# Designing a nanobody against archaeal Spt4

The nanobody covers a largely hydrophobic surface of the archaeal transcription elongation factor Spt4, where short strands offer leucine, valine and alanine side chains and the surrounding loops add a tryptophan, a proline and some polar groups.

Target sequence: MPKVKACKRCRALTQGDVCPLCGSRDLTFNWEGVVAVLDPERSEVAKRLGYERSGLYALRVAEE

Starting nanobody (VHH): EVQLVESGGGLVQAGGSLRLFCAASGFTIDDYIMAWLRQAPGKRREWVALIASGIPPYYADSVKDRFTISRDNAKNTVSLQMNSLKPEDTAIYFCARYGGNEFDLWGQGTQVTVSS

Predicted structure:
């Protein structure tokens, strides 16, 4: 079973029960893809997707 | 006592292959997202690949189909098989552990140099 979850609010990936970036407990195993943000101020992908902090994010989170 | 130690770097001709190894101690790699990153001289560090339990491995577009990340839980090691190497793959390669909101443990790095 997958151990990695995505936050439904900010899409941060986590193995915990709380989103490490926004504190939400609204997490899902139903996610796809990885976006790695190492320097959010210089990342075109991070700017387009609204990722303001460094970290690993899901590219897509299922709405259900 | 927790540490990561990379090995396997070296000089290789373009088109060649190299396999990097990352030995972990003080923790179990199967419990974490583990990754390879690299930094070429004068450039920003970039992510290369990641591996974690329960998901497929993921790769940066620049290395997809040429690099394969794998792990050996019995030896507590992560590996990176690099095929069809190009001069632009020249970099120091780092193994890192993702600590939930950042990479919180890094190895010393291993140099890979690809000559044309």
């Amino acid at each position: 079973m997958p151990k990695v979850k995505a936050c439904k609010r900010c899409r941060a990936l986590t193995q915990g029960d709380v989103c490490p970036l926004c504190g939400s407990r609204d997490l899902t195993f139903n996610w796809e893809g990885v976006v790695a943000v190492l320097d959010p101020e210089r990342s075109e992908v991070a700017k387009r997707l609204g990722y303001e902090r460094s970290g690993l994010y899901a590219l897509r989170v299922a709405e259900e | 006592e927790v540490q990561l130690v990379e090995s396997g770097g070296g000089l290789v001709q373009a088109g060649g292959s190299l396999r990097l190894f990352c030995a972990a101690s003080g923790f179990t790699i199967d419990d974490y997202i583990m990754a390879w990153l690299r930094q070429a001289p004068g450039k920003r560090r970039e992510w290369v690949a990641l591996i974690a339990s329960g998901i497929p491995p993921y790769y940066a577009d620049s290395v997809k189909d040429r690099f394969t990340i794998s792990r050996d839980n019995a030896k507590n090691t992560v590996s990176l098989q690099m095929n069809s190497l190009k001069p632009e793959d020249t970099a120091i390669y780092f193994c890192a552990r993702y600590g939930g909101n950042e990479f919180d443990l890094w190895g010393q790095g291993t140099q890979v140099t690809v000559s044309s």

Every structure and outcome here is computed, with nothing measured at the bench. Residues are numbered sequentially along each chain, without an antibody numbering scheme. Substitutions are always in the binder, and each variant is compared with its parent, the best design up to that point.

## 1. How do D31S, S53I and G54F alter predicted recognition of the target?

Recognition worsens sharply, and no reliable complex emerges. In the parent, D31 in CDR1 hydrogen-bonds through its backbone to the target's Q15. In CDR2, S53 grazes the target's V4 and G54 makes no lasting contact. The larger side chains may crowd CDR2, or losing glycine may strain its turn.

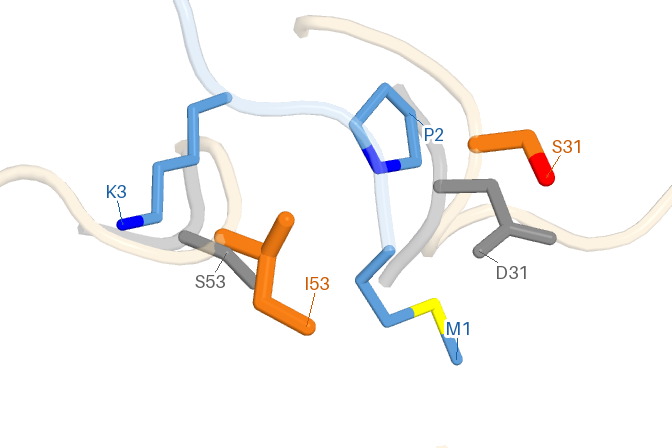
D31S and S53I beside the target's M1, P2 and K3, with old side chains gray, new ones orange and target residues blue. Throughout, dashed lines are the polar contacts of just the one model drawn; the text goes by what most predictions agree on, which may be fewer bonds.

## 2. Is it true that Y32F, I55L and F103L would leave binding unaffected?

No, predicted binding drops steeply, leaving the binder's position uncertain. The parent's Y32 only brushes the target's Q15, but I55 in CDR2 rests on the target's V4 and W31, and F103 in CDR3 on its L38 and L56. Both replacements at these packing sites remain hydrophobic, so shape may matter as well.

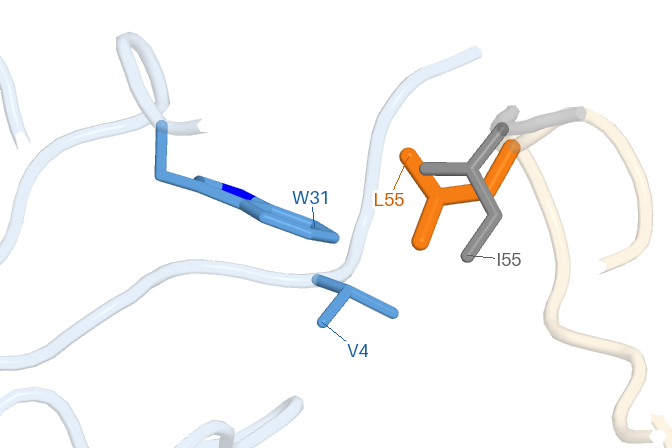
I55L with the target's V4 and W31.

## 3. If the binder carried I33V and L50F, would it bind more strongly?

No, it is predicted to weaken greatly, with no dependable binding mode. The parent's I33 in CDR1 meets the target's V4 and L56, while L50 in CDR2 meets its V34 and L56. Shortening one side chain and enlarging the other could upset their shared fit around that leucine.

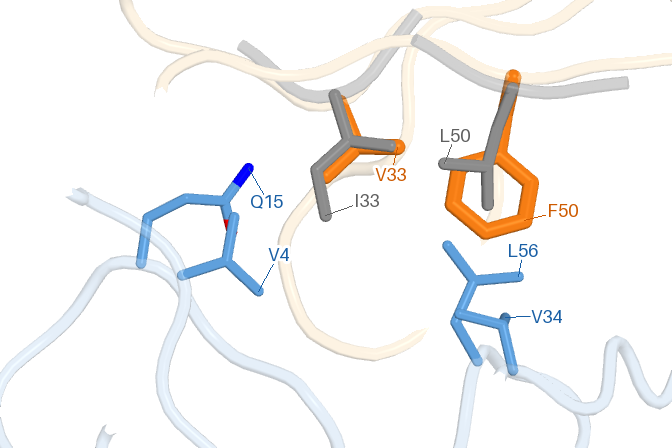
I33V and L50F among the target's V4, Q15, V34 and L56.

## 4. Does the D31T, F103Y variant bind more tightly than its parent?

No, far less tightly in the prediction, which cannot place it securely. Threonine could in principle keep D31's backbone bond to the target's Q15. Tyrosine adds a hydroxyl where F103 lies against the target's L38 and L56, which may be costly if it finds no polar partner.

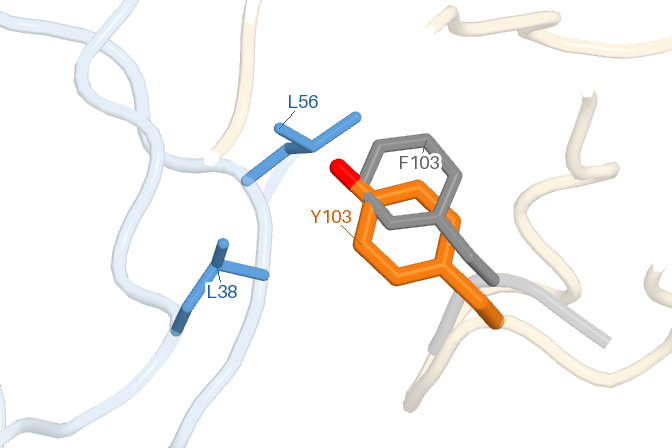
F103Y next to the target's L38 and L56.

## 5. What do Y32E, Y58M and Y98F do to modelled recognition?

It becomes much worse, with no trustworthy arrangement of the chains. The parent's Y58 in CDR2 covers the target's W31, G33 and V34. Y98 in CDR3 lies on the target's G55 and L56 and hydrogen-bonds to the L56 backbone. The variant gives up the first ring and the second's hydroxyl, and adds charge near the target's Q15; any of these could contribute.

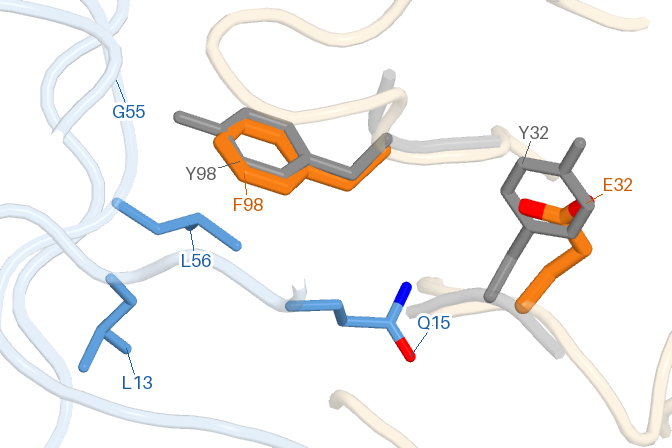
Y98F and Y32E with the target's L13, Q15, G55 and L56.

## 6. Would binding be unaffected by I33V, Y58F and F103W?

No, computed binding falls a long way, and the docking becomes unreliable. Valine shortens the binder's reach toward the target's V4 and L56, phenylalanine removes a polar group near its W31, and tryptophan needs more room against its L38 and L56. Even these conservative changes may together spoil a close fit.

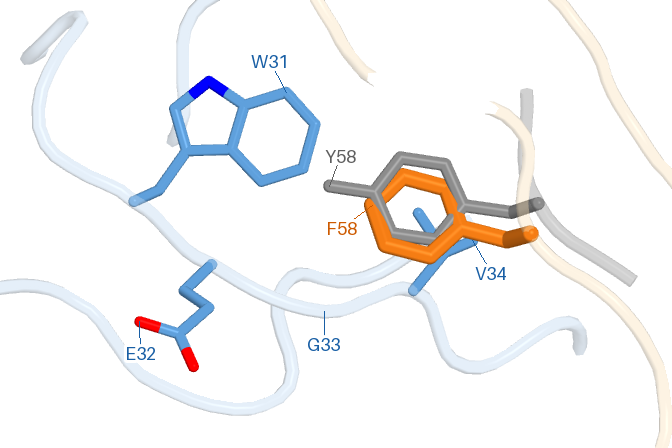
Y58F facing the target's W31, E32, G33 and V34.

## 7. Would Y58G and G100N strengthen binding?

No, it is expected to weaken drastically, and no convincing complex forms. Glycine removes the ring that covers the target's W31, G33 and V34. The parent's G100 in CDR3 only skims the target's L13 and P20, but asparagine there may restrict the loop's shape.

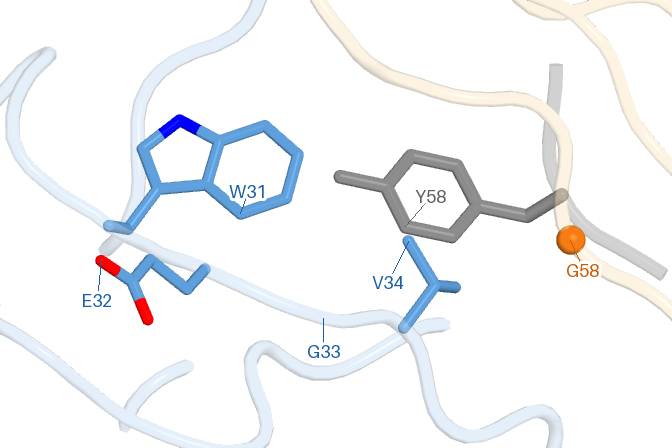
Y58G opposite the target's W31, E32, G33 and V34.

## 8. Does the Y58H, N101G variant hold the target more tightly than its parent?

Yes, it is predicted to bind more tightly, and it becomes the parent. H58 covers the target's W31, G33 and V34 just as tyrosine does, with a smaller polar ring. In CDR3, N101's packing on the target's P20 gives way to light contact between G101 and the target's P20, L21, S54 and G55. Glycine may let the loop settle more comfortably, though either substitution could supply the gain.

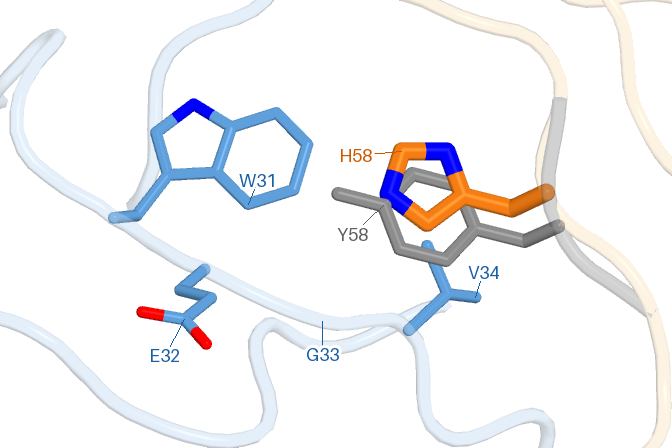
Y58H against the target's W31, E32, G33 and V34.

## 9. How does predicted recognition respond to Y32R, G100S and F103I?

It deteriorates badly, and the binder has no clear placement. The parent's Y32 and G100 make only glancing contact with the target's Q15 and P20, respectively. F103 is more firmly engaged, on the target's L38 and L56, so trading its flat ring for a branched side chain is a plausible cause.

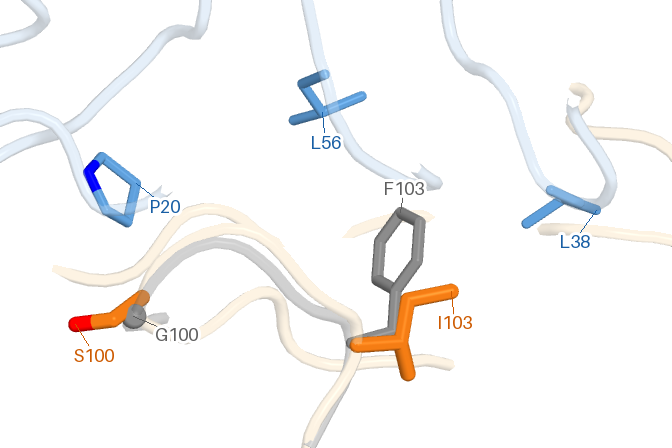
F103I and G100S with the target's P20, L38 and L56.

## 10. Is binding indifferent to A52Y, S53P and Y98S?

No, predicted binding drops heavily and the binder shifts. In CDR2, where alanine makes little contact, Y52 packs on the target's P2, V4 and W31 and hydrogen-bonds to the backbone of K3 and V4. P53 loses serine's faint contacts. S98 still meets the target's L56 but loses the hydrogen bond and the packing on G55.

The binder's D31 and Y32 gain contacts, yet its I33 and I55 leave the target's V4, and its W47 leaves V34. The new contacts apparently cannot repay those lost.

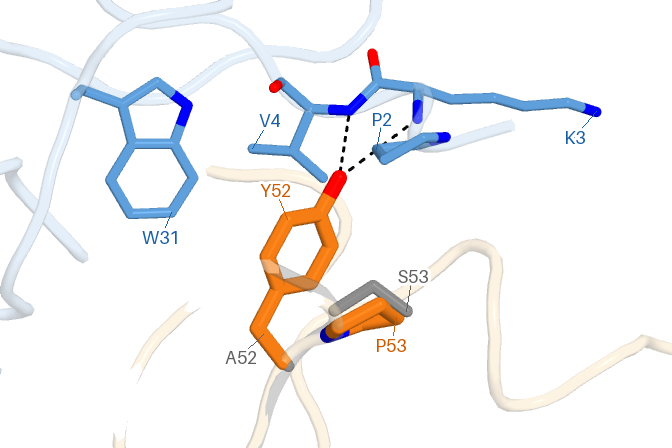
A52Y and S53P with the target's P2, K3, V4 and W31, the old binder laid onto the new pose.

## 11. With D30L and D31L, would binding get stronger?

Yes, it is predicted to strengthen, and both substitutions are carried forward. In this parent's CDR1, D30 has no persistent contact and D31 only grazes the target's P2 and Q15. L30 now packs on the target's M1, and L31 on its P2. Leucine probably suits these nonpolar N-terminal side chains better than aspartate, which is costly to take out of water.

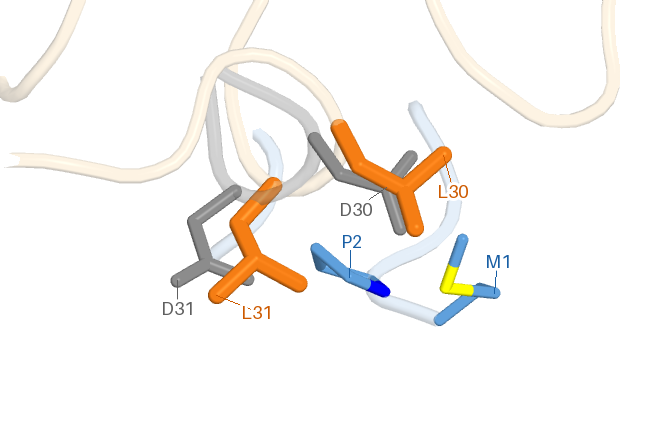
D31L and D30L beside the target's M1 and P2.

## 12. Is the I29V, Y32R, I33M variant a tighter binder than its parent?

Yes, the prediction is for tighter binding, making this the new parent. The changed CDR1 positions keep much the same contacts: V29 has no stable partner, R32 brushes the target's Q15, and M33 packs on its V4 and Q15. Elsewhere, the binder's L31 gains a backbone hydrogen bond to Q15, and L50 gains packing on the target's L56. A subtle reseating of the loops may explain the gain. Y32R also appears in variant 9, so that loss may owe more to its companions.

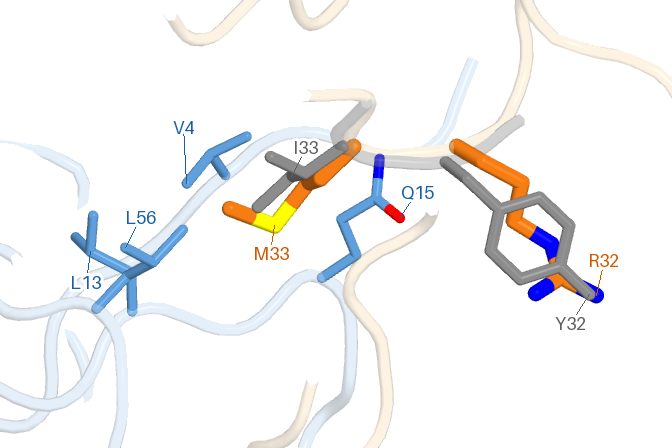
I33M and Y32R near the target's V4, L13, Q15 and L56.

## 13. How do I55P and F103L change computed recognition?

Recognition is far poorer, with no credible complex. Proline constrains CDR2 and replaces the side chain resting on the target's V4 and W31, while leucine offers its L38 and L56 less surface than phenylalanine. Variant 2 alters the same two positions, so their effects remain entangled.

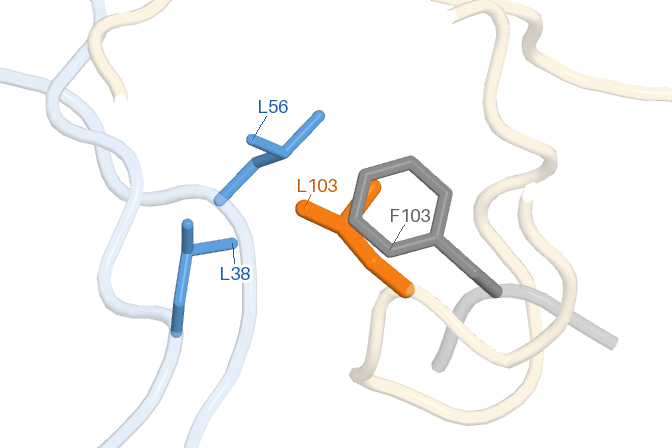
F103L by the target's L38 and L56.

## 14. Would Y98L, G101L and F103Y leave binding as it is?

No, modelled binding collapses, and the orientation is unresolved. Leucine cannot make Y98's side-chain hydrogen bond to the target's L56 backbone. L101 adds bulk where glycine skims the target's P20, L21, S54 and G55, and Y103 again brings a hydroxyl toward its L38 and L56. CDR3 may no longer fit.

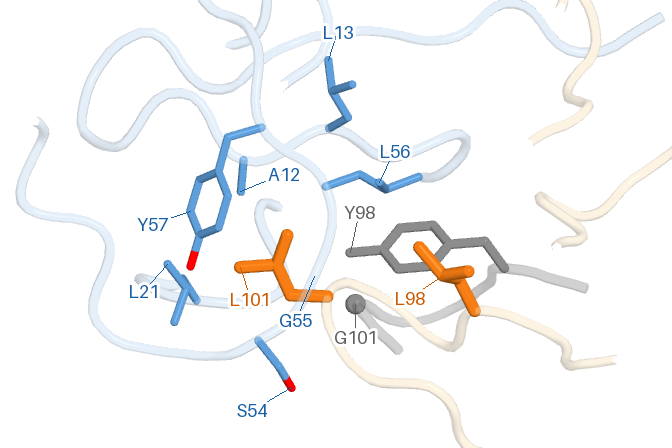
G101L and Y98L with target residues including L13, L21, G55 and L56.

## 15. Would the binder gain strength from L31I, H58N and G100V?

No, predicted binding weakens, though the complex holds together. I31 keeps the target's P2 and the backbone bond to Q15 but loses M1, which the binder's S53 now packs on. N58 retains the target's V34 but loses W31 and G33, and V100 merely grazes P20, as glycine does. The reduced coverage at binder positions 31 and 58 is a likely cost.

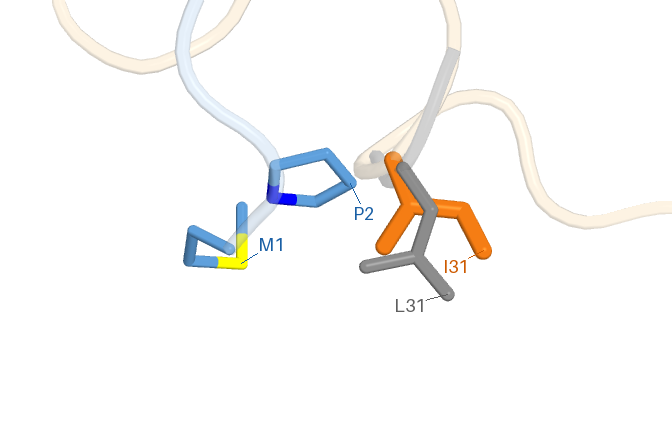
L31I alongside the target's M1 and P2.

## 16. Does the L31F, M33F, S53A variant bind more tightly than its parent?

No, it is expected to bind far less tightly, and its placement is doubtful. The parent's L31 already fits against the target's M1 and P2, and M33 against its V4 and Q15. Two rigid rings may overfill that space. S53A trims a side chain that only lightly meets the target's N-terminus.

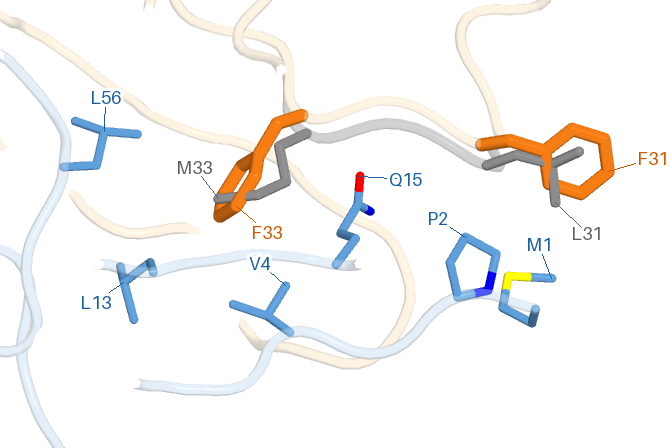
M33F and L31F with target residues including M1, P2, V4 and Q15.

## 17. What effect do S53E and G101N have on predicted recognition?

Recognition worsens, although the binder stays docked. E53 packs on the target's M1, replacing serine's light contacts with M1, P2 and V4. N101 packs on the target's P20 again, giving up glycine's wider, lighter contact. Firmer packing does not explain a loss. The result fits a preference for glycine, as in variant 8, but the glutamate could also be responsible.

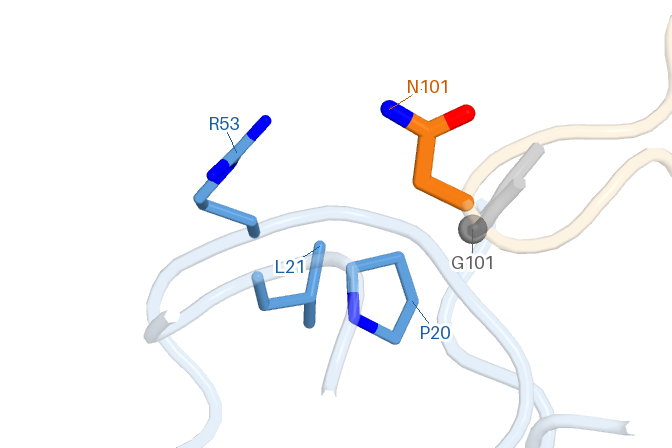
G101N near the target's P20, L21 and R53.

## 18. Is it true that S53E and Y98P would make no difference to binding?

No, predicted binding plunges, and no well-defined complex remains. Proline removes the ring lying on the target's G55 and L56, cannot donate a hydrogen bond, and constrains CDR3. Since S53E also appears in the milder loss of variant 17, Y98P is the likelier cause.

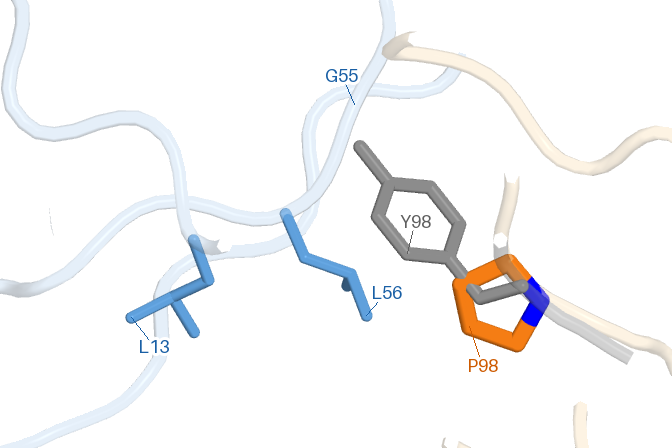
Y98P with the target's L13, G55 and L56.

## 19. If the binder carried L30F, M33K and L50M, would binding strengthen?

No, it is computed to weaken severely, with no secure docking. Lysine puts a charge where M33 packs on the target's V4 and Q15, which may be hard to bury. The other substitutions reshape nonpolar contacts, those of L30 with the target's M1 and of L50 with its V34 and L56.

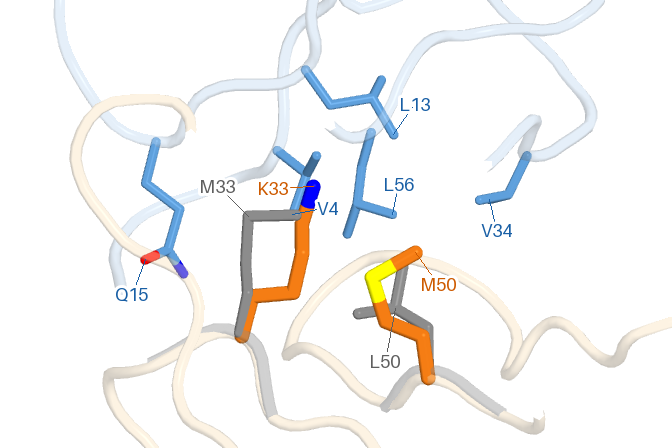
M33K and L50M with the target's V4, L13, Q15, V34 and L56, the variant laid onto the earlier design's pose.

## What does Spt4 want from a binder?

The best design overall is variant 12, carrying I29V, D30L, D31L, Y32R, I33M, Y58H and N101G. Its interface is modelled with confidence, and its predicted binding is far better than that of the starting nanobody.

Final sequence: EVQLVESGGGLVQAGGSLRLFCAASGFTVLLRMMAWLRQAPGKRREWVALIASGIPPHYADSVKDRFTISRDNAKNTVSLQMNSLKPEDTAIYFCARYGGGEFDLWGQGTQVTVSS

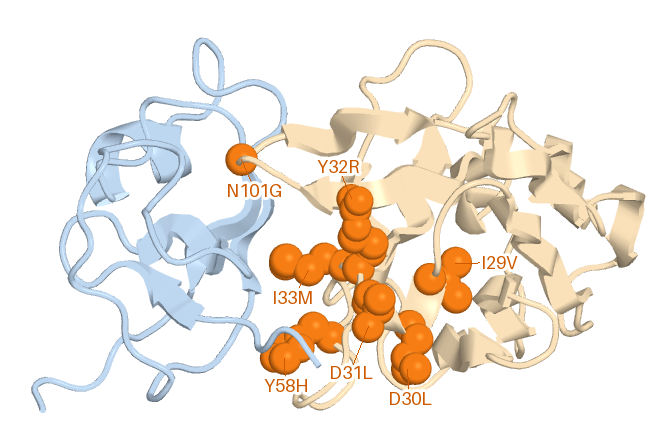
The final complex, with the target pale blue, the binder pale orange and side chains that differ from the start as orange spheres.

Every variant combines substitutions, so preferences at single positions are inferences. In CDR1, the predictions favor leucines at 30 and 31 against the target's M1 and P2, a backbone hydrogen bond to its Q15, and an uncharged, nonaromatic side chain such as M33 on its V4.

In CDR2, they favor L50 on the target's V34 and L56, I55 on its V4 and W31, and a polar ring at 58, with histidine in the best design. In CDR3, they favor Y98 for both packing and hydrogen bonding at the target's L56, F103 against its L38 and L56, and glycines at 100 and 101.

The framework contributes too, though its substitutions are untested. The binder's L37 meets the target's L38, and W47 covers its V34 and A36. The binder's R44 forms a salt bridge with the target's D39 while lying against the like-charged R42.

The predictions argue most consistently against replacing the binder's Y98 or F103, since every variant that does so fares far worse, even with similar side chains. They also caution against changing L50 or I55, crowding CDR2, or placing a charge or a ring at binder position 33.